User: The target is a FlgN family protein from Aminomonas paucivorans.

Target sequence: MQADLKGQLEVLLEEERQVYLVLEGLIQDEEGCVREQNMEGLMMILQEKQKHISRQEKLLEGWGGLSRAMGVKEGREGPAFWAALSRRVDQEGFHDLVERVNGIRDLAASLLEKEQRVQKELEFHLEAMRAKLVQMKQGRQALKGYARTQGG

Starting binder: MDDDDADAALVRREFELSPLFSEAIIRLFRALEDSDDDDDLDFLFELADEAYEQLRRLQRFRRERR

Folding the sequences together gives this model.
């Protein structure tokens, strides 16, 4: 019974870790595509990222199932979850699970920082494109001022 | 521990929102080469701006939770 619970938690934690490692690699590829303005490569990476976010969604459901199985409302973010877990797993196993969760939280924080850097690079391109549009409108405005060639 | 669960949910939320912005940027790159219609371009810039603002709100939420 205790080994079954700890084993279930270990599977969830390892799968979450793997999802975040795959996403980290995709973000590295995404950053390269943004830098090179490779829009086709970027589109393909977005599709791959979606698959792994769907995997993460299923893992969150798994954590909810474990909370319900232990009779607690809180997930792994709350102290009630960990108090309930501490009563069902030996001290060494509990410590190991806590350390695994902390490592995954660090990985998630790093992942979010890397994704935000990529989004800031994209925003820089957005502003460059906006400046180009303003110049294009000003040029077309000068040509279309008092004489309209196409009527439209 | 609220912040720790928020990190997992924030990963999901970030990756739900970021493709919206990235896709808008891709559409703008293509449209700037091909479009003669300023209204289409203005719409795409508005779409990109809205998507980026949602990402900025999420980023501010994360920072303020720390």
């Amino acid at each position: 019974m205790q080994a079954d619970l700890k084993g279930q938690l270990e599977v969830l934690l390892e799968e979450e870790r793997q999802v975040y490692l795959v996403l980290e690699g995709l973000i590295q590829d995404e950053e390269g595509c943004v830098r090179e303005q490779n829009m086709e490569g970027l589109m393909m990476i977005l599709q791959e990222k979606q698959k792994h976010i769907s995997r993460q969604e299923k893992l969150l459901e798994g954590w909810g199932g474990l909370s319900r199985a232990m009779g607690v409302k809180e997930g792994r973010e709350g102290p009630a979850f960990w108090a309930a877990l501490s009563r069902r797993v030996d001290q060494e196993g509990f410590h190991d699970l806590v350390e695994r969760v902390n490592g995954i939280r660090d990985l998630a924080a790093s992942l979010l920082e890397k994704e935000q850097r990529v989004q800031k690079e994209l925003e820089f391109h957005l502003e460059a494109m906006r400046a180009k549009l303003v110049q294009m409108k000003q040029g077309r405005q000068a040509l279309k001022g008092y004489a309209r060639t196409q009527g439209g | 521990m609220d912040d720790d669960d928020a990190d997992a949910a924030l990963v999901r939320r970030e990756f739900e929102l970021s493709p919206l912005f990235s896709e808008a940027i891709i559409r703008l790159f293509r449209a700037l080469e091909d479009s003669d219609d300023d209204d289409d371009l203005d719409f795409l810039f508005e779409l990109a701006d809205e998507a980026y603002e949602q990402l900025r709100r999420l980023q501010r939420f994360r920072r303020e939770r720390r």

All structures and outcomes here come from prediction rather than measurement. What does F45I do to the binder?

Advisor: Computed binding stays about the same. F45, on the binder's second helix, lies against target L126, M129, R130 and L133, while the smaller isoleucine keeps only R130. The ring's wider reach appears dispensable, and the starting design remains the current lead.

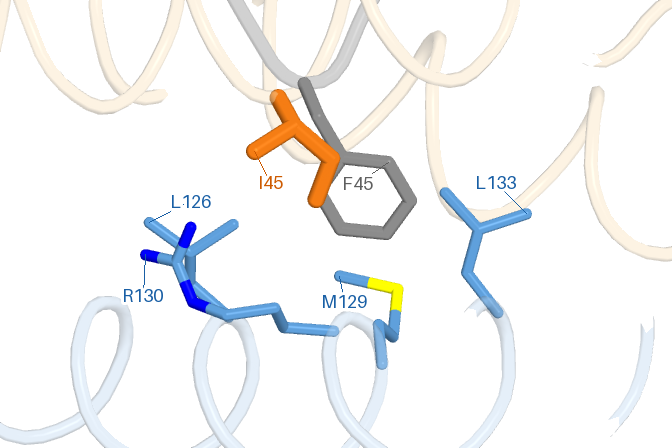
F45I beside target L126, M129, R130 and L133, with the old side chain gray, the new one orange and target residues blue. In every panel, a dashed line is a polar contact in that particular model; the text goes by what most predictions agree on, which may be fewer bonds.

User: What about D2Q+F15Y+E23S+I26L?

Advisor: Computed binding goes down. On the binder's first helix, Y15 trades target I27 for L23 and hydrogen-bonds to E115, while L26 keeps isoleucine's partners, target M39, L42 and M43. Positions 2 and 23 have little contact before or after. Binder S18 and F21 lose their packing against target Q119 and L126, respectively. That may contribute, but no single mutation can be blamed.

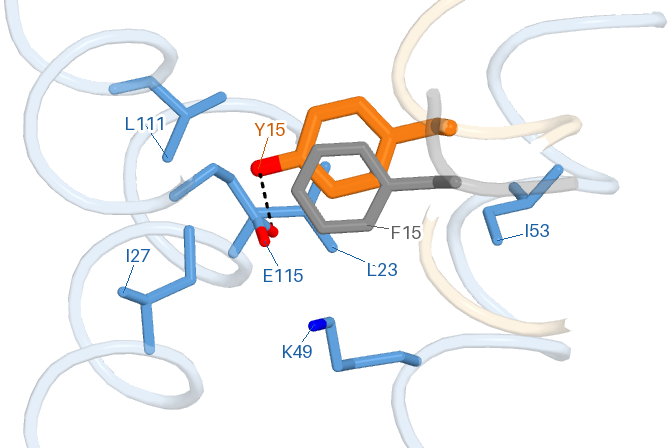
F15Y among target L23, I27, K49, I53 and E115.

User: How does M1N fare?

Advisor: It leaves computed binding essentially unchanged. The binder's terminal methionine only brushes target W82 and R105, and asparagine finds no lasting partner, so there seems to be little to lose.

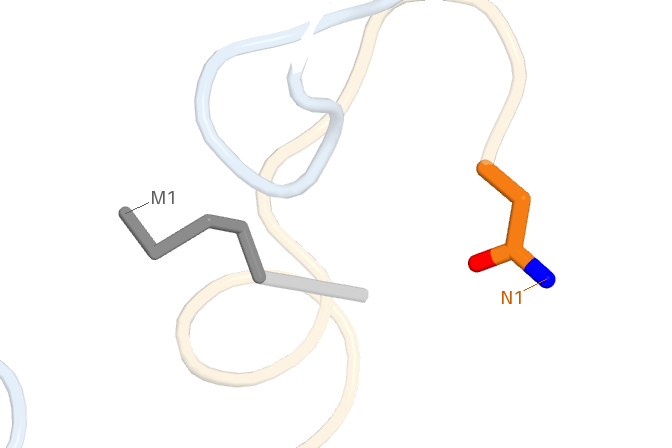
M1N, with the old binder laid onto the new pose and no target residue near enough to draw.

User: And F29V?

Advisor: Computed binding holds steady. F29, on the binder's first helix, touches target Q37, M39 and M129. Valine gives up Q37 but keeps both methionines, suggesting that a smaller hydrophobic group can serve this patch.

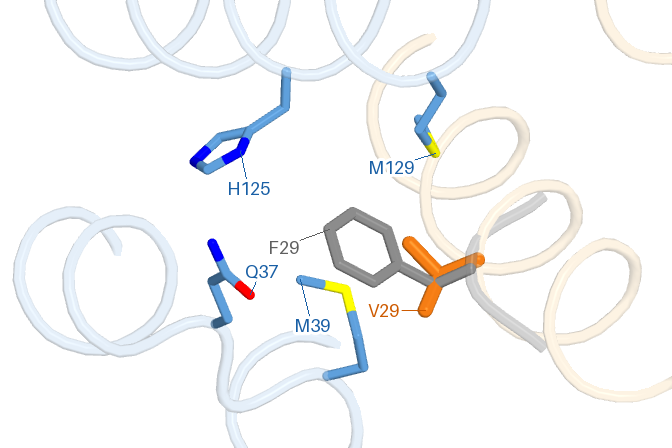
F29V near target Q37, M39, H125 and M129.

User: What happens with M1Q+D42E+F45L+Q59L?

Advisor: There is no real change in computed binding. Along the binder's second helix, E42 preserves the salt bridge to target K137, and L59 rests on target Q116 as glutamine does. L45 retains target L126 and R130 but loses M129 and L133, while binder Q1 has no stable contact. The variant mostly conserves existing interactions and is not kept.

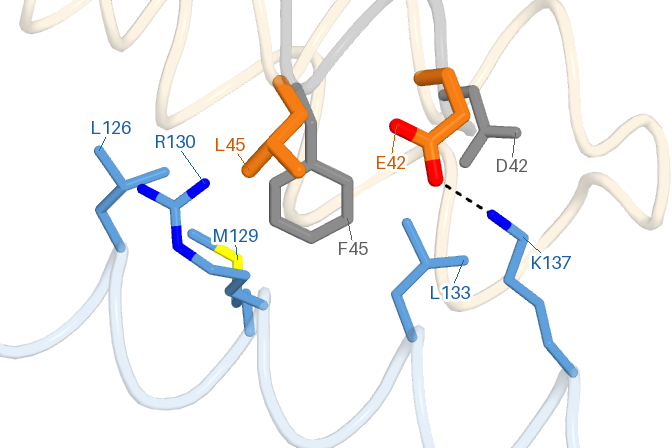
F45L and D42E with target L126, M129, R130, L133 and K137.

User: What does F15Y do alone?

Advisor: Computed binding is about level with the current lead. Tyrosine again exchanges target I27 for L23 and hydrogen-bonds to E115, while binder S18 loses its own bond to that glutamate, so gain and loss may cancel. The earlier drop therefore seems to need the other mutations, with or without this one.

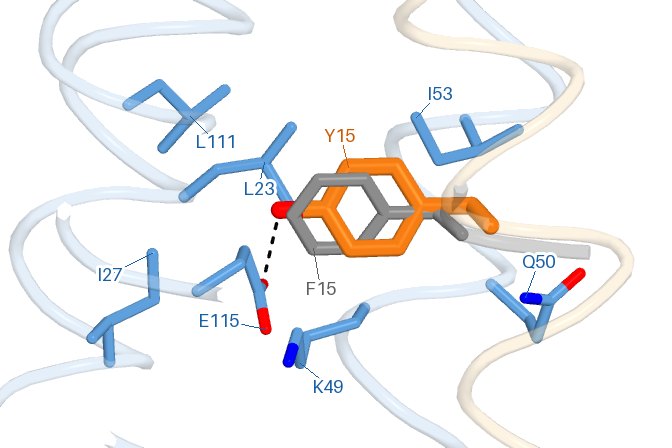
F15Y surrounded by target L23, I27, K49, I53 and E115.

User: What is the result of V11F?

Advisor: Computed binding hardly moves. On the binder's first helix, valine meets target Y20, A108 and L112, and phenylalanine extends this to L23 and L111. However, binder A8 loses its backbone hydrogen bond to target Q56, and binder E14 leaves target E115. The ring fits, apparently by rearranging its neighbours.

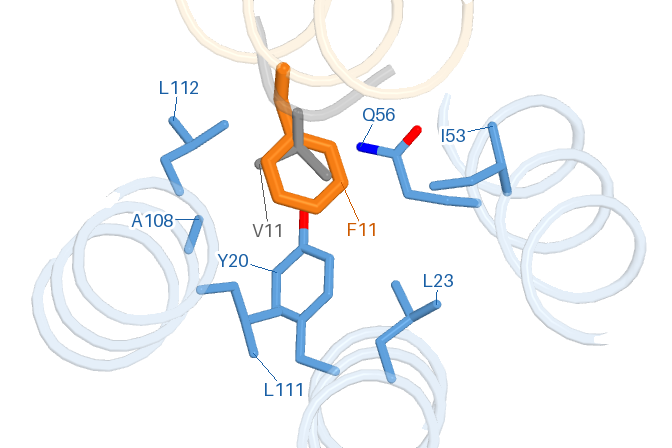
V11F against target Y20, L23, A108, L111 and L112.

User: And D4E?

Advisor: This variant has much the same computed binding. Binder D4, early in the first helix, only grazes target R105. Glutamate keeps the negative charge, and its extra length brings no steady contact.

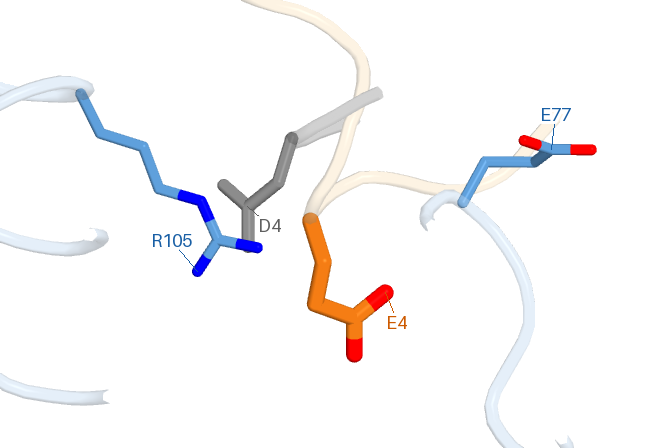
D4E near target E77 and R105.

User: How about E16K+F21Y+E23K+R66Y?

Advisor: Computed binding goes down sharply. Binder K16 replaces a like-charge pairing with a salt bridge to target E57, which looks favorable. Y21 keeps target Q119 and L126 and hydrogen-bonds to the E123 backbone, but loses L122. Binder K23 skims target L46 as before, and position 66 stays free. A hydroxyl may be unwelcome beside the target's leucines, but the contacts do not readily explain so large a fall.

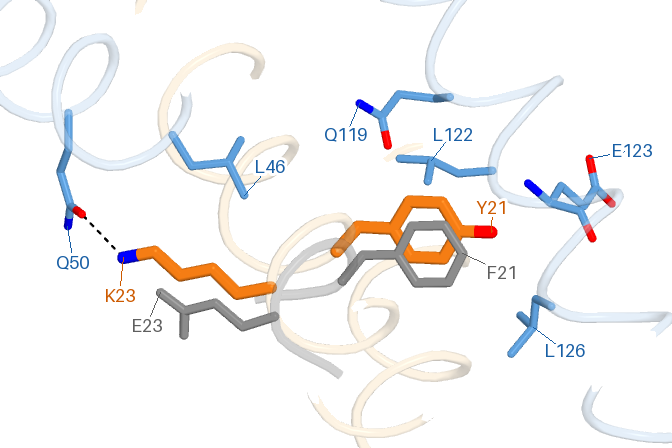
F21Y and E23K with target L46, Q119, L122, E123 and L126.

User: What does R30I do?

Advisor: Computed binding stays put. Binder R30 makes only glancing contact with target E40, and isoleucine has no regular partner, so this charge seems to contribute little.

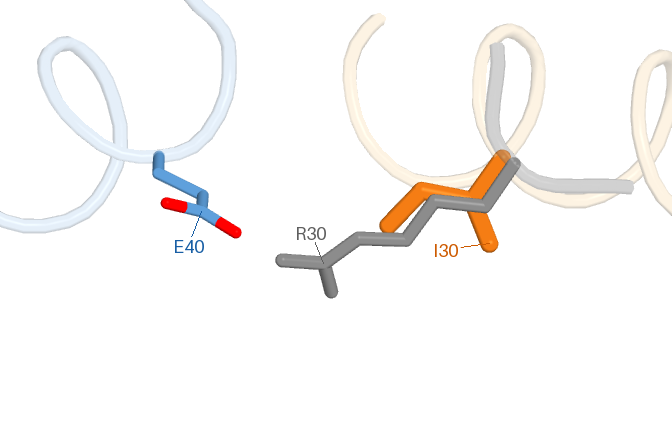
R30I beside target E40.

User: And Q59T?

Advisor: Computed binding is effectively the same. Threonine sits against target Q116 just as glutamine does. Leucine also keeps that contact, so this second-helix position appears undemanding.

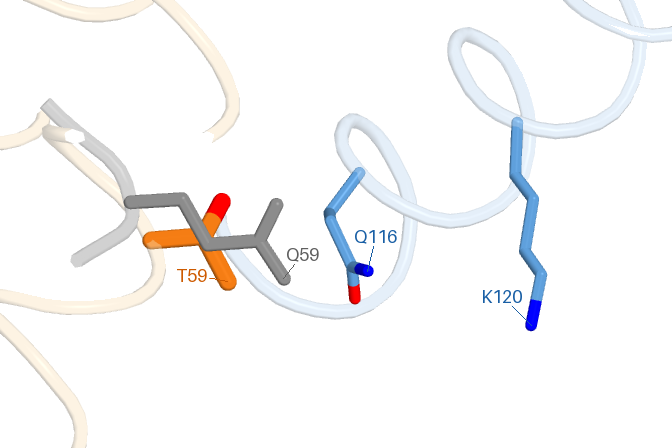
Q59T near target Q116 and K120.

User: What comes of F15L?

Advisor: No clear shift in computed binding. Leucine keeps target I53 but trades I27, K49 and E115 for L23, L111 and L112. This largely hydrophobic region seems to offer several ways to seat a nonpolar side chain, aromatic or not. The starting design is still the current lead.

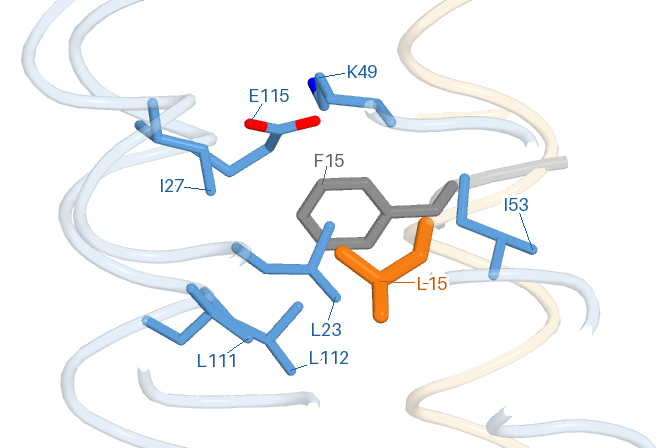
F15L among target L23, I27, K49, I53, L111, L112 and E115.

User: How does S18R fare?

Advisor: Computed binding goes up. Serine, on the binder's first helix, touches target E115 and Q119 and hydrogen-bonds to E115. Arginine keeps both neighbours and forms salt bridges with target E30 and E115. Its length and charge plausibly let it link these acids, outweighing the nearby positive charge of target K49. Binder S22 also gains a hydrogen bond to target E30, though binder V11 loses target Y20 and A108. This variant becomes the current lead.

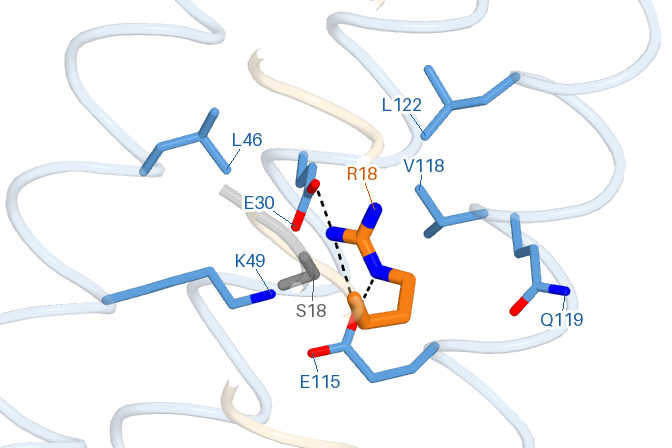
S18R with target E30, K49, E115 and Q119.

User: On that background, what about E14R+I26A+F29L+R56M?

Advisor: Computed binding goes down by a large margin. R14 stays on target L112, moves its hydrogen bond from Q116 to Q119 and adds a salt bridge to E115. A26 loses target L42 and M43, L29 loses target M39, and position 56 remains marginal. Shrinking two neighbouring hydrophobic side chains may uncover that patch, or binder R14 may compete with R18 for the same acid. The variant cannot separate these possibilities.

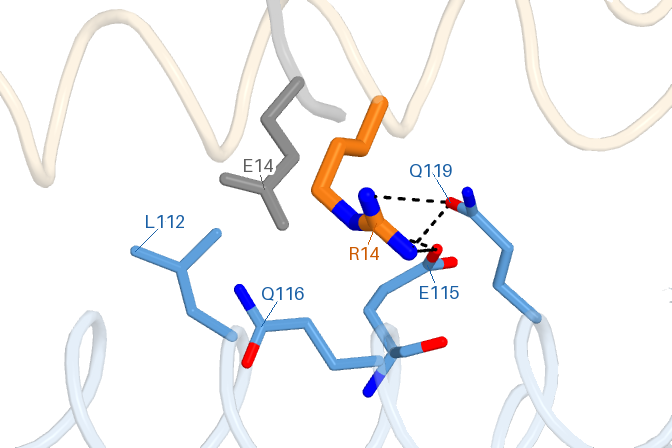
E14R beside target L112, E115, Q116 and Q119.

User: What does F15L do with S18R present?

Advisor: Computed binding again stays level. In the current lead, F15 lies against target Y20, A108, L111, L112 and E115. Leucine keeps L111 and E115 and picks up I53, supporting the idea that the ring is optional here.

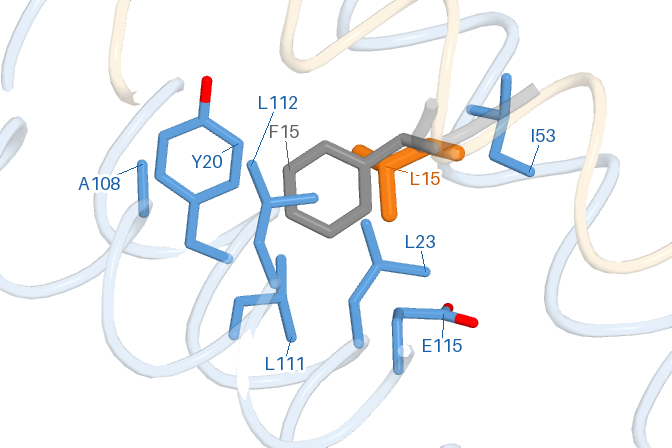
F15L among target Y20, I53, A108, L111, L112 and E115.

User: And D2H+D4S+E23D+F45M?

Advisor: Computed binding is about unchanged. H2 settles against target G78 and P79, and S4 adds a hydrogen bond to the backbone of target E77. Meanwhile, the shorter D23 draws back from target L46, and M45 keeps target R130 and L133 but loses L126 and M129. These small changes may offset each other, and none is carried forward.

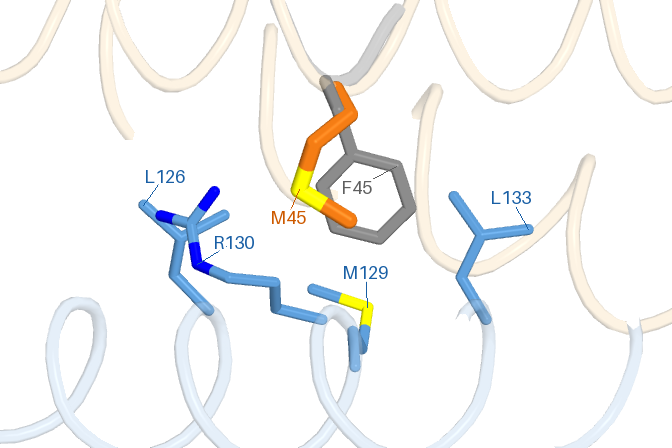
F45M against target L126, M129, R130 and L133.

User: What happens with D4F+S22G+I26A+D36A?

Advisor: Computed binding goes up, making this the current lead. Where binder D4 lies against target E77, another acid, F4 reaches a hydrophobic patch of target W82, V98 and V101. G22 gives up serine's hydrogen bond to target E30, A26 keeps target M39 and M43 without L42, and loop position 36 stays out of contact.

Binder R18 also exchanges its salt bridges for hydrogen bonds to target Q116 and the E115 backbone, so those bridges appear not to be essential. The new aromatic packing is a plausible source of the gain, but no mutation is isolated. I26A also occurs in a sharply poorer variant, so its company evidently matters.

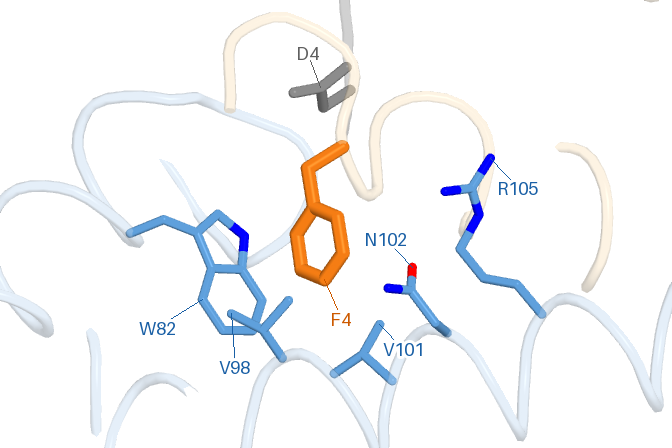
D4F with target W82, V98, V101, N102 and R105, the old binder laid onto the new pose.

User: How about A6Y+R12H+F21I+R62S?

Advisor: Computed binding goes down. Y6 gains contacts with target Y20, R76, R105 and A108, but H12 loses arginine's salt bridge to target E77. Whereas F21 rests on target L122 and E123, isoleucine scarcely reaches L122. Position 62 has little contact either way, and binder F4 loses target V101. Any of these losses could matter, though a change at binder F21 again accompanies a decline.

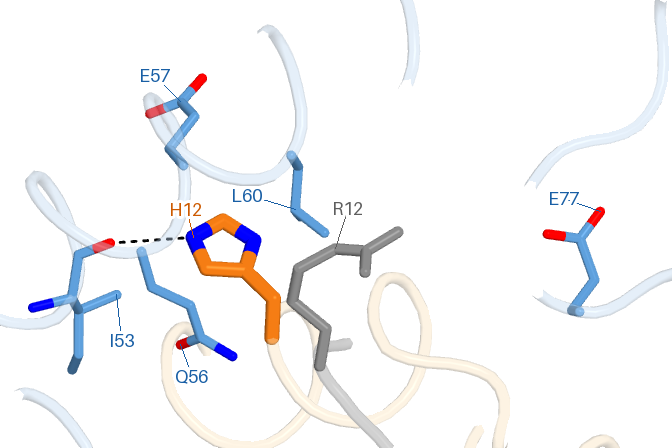
R12H near target I53, Q56, E57, L60 and E77.

User: Which design is best overall, and what does this target want?

Advisor: The best predicted binder carries D4F+S18R+S22G+I26A+D36A. Its computed binding is higher than the start's, and its interface is modelled with confidence.

Final sequence: MDDFDADAALVRREFELRPLFGEAIARLFRALEDSADDDDLDFLFELADEAYEQLRRLQRFRRERR

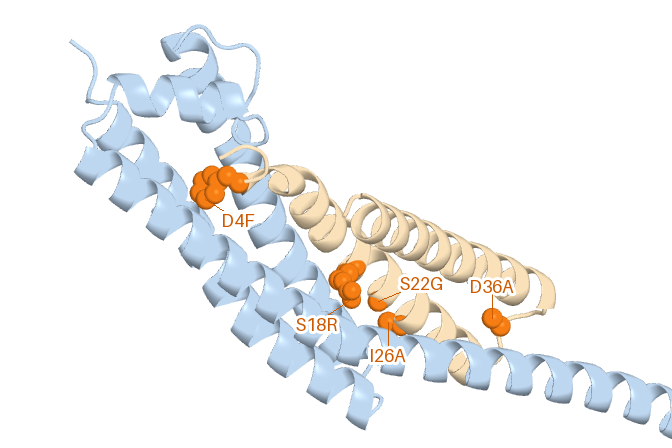
The final complex, with the target pale blue, the binder pale orange and side chains that differ from the start as orange spheres.

The predictions favor arginine at binder position 18, within reach of target E115 and its polar neighbours; this is the only gain traced to one mutation. They also favor a combination of phenylalanine at 4, against target W82, V98 and V101, with small residues at 22 and 26.

Hydrophobic packing carries much of the modelled interface: binder F15 meets target Y20, L23, L111 and L112, while binder F21, I25, F29 and F45 cover the target stretch from L122 to L133. Positions 15, 29 and 45 each tolerate a smaller nonpolar side chain. Charge pairs flank this core, with binder R12 facing target E77, and binder D38, D42 and D49 facing target R140, K137 and R130, although their separate contributions are untested.

The predictions argue for caution about replacing binder F21, removing the charge at 12 or 23, or shrinking 26 and 29 together alongside E14R, though each warning rests on combined mutations. They also discourage judging a mutation by a new salt bridge or hydrogen bond alone, since both appear in variants whose computed binding goes down.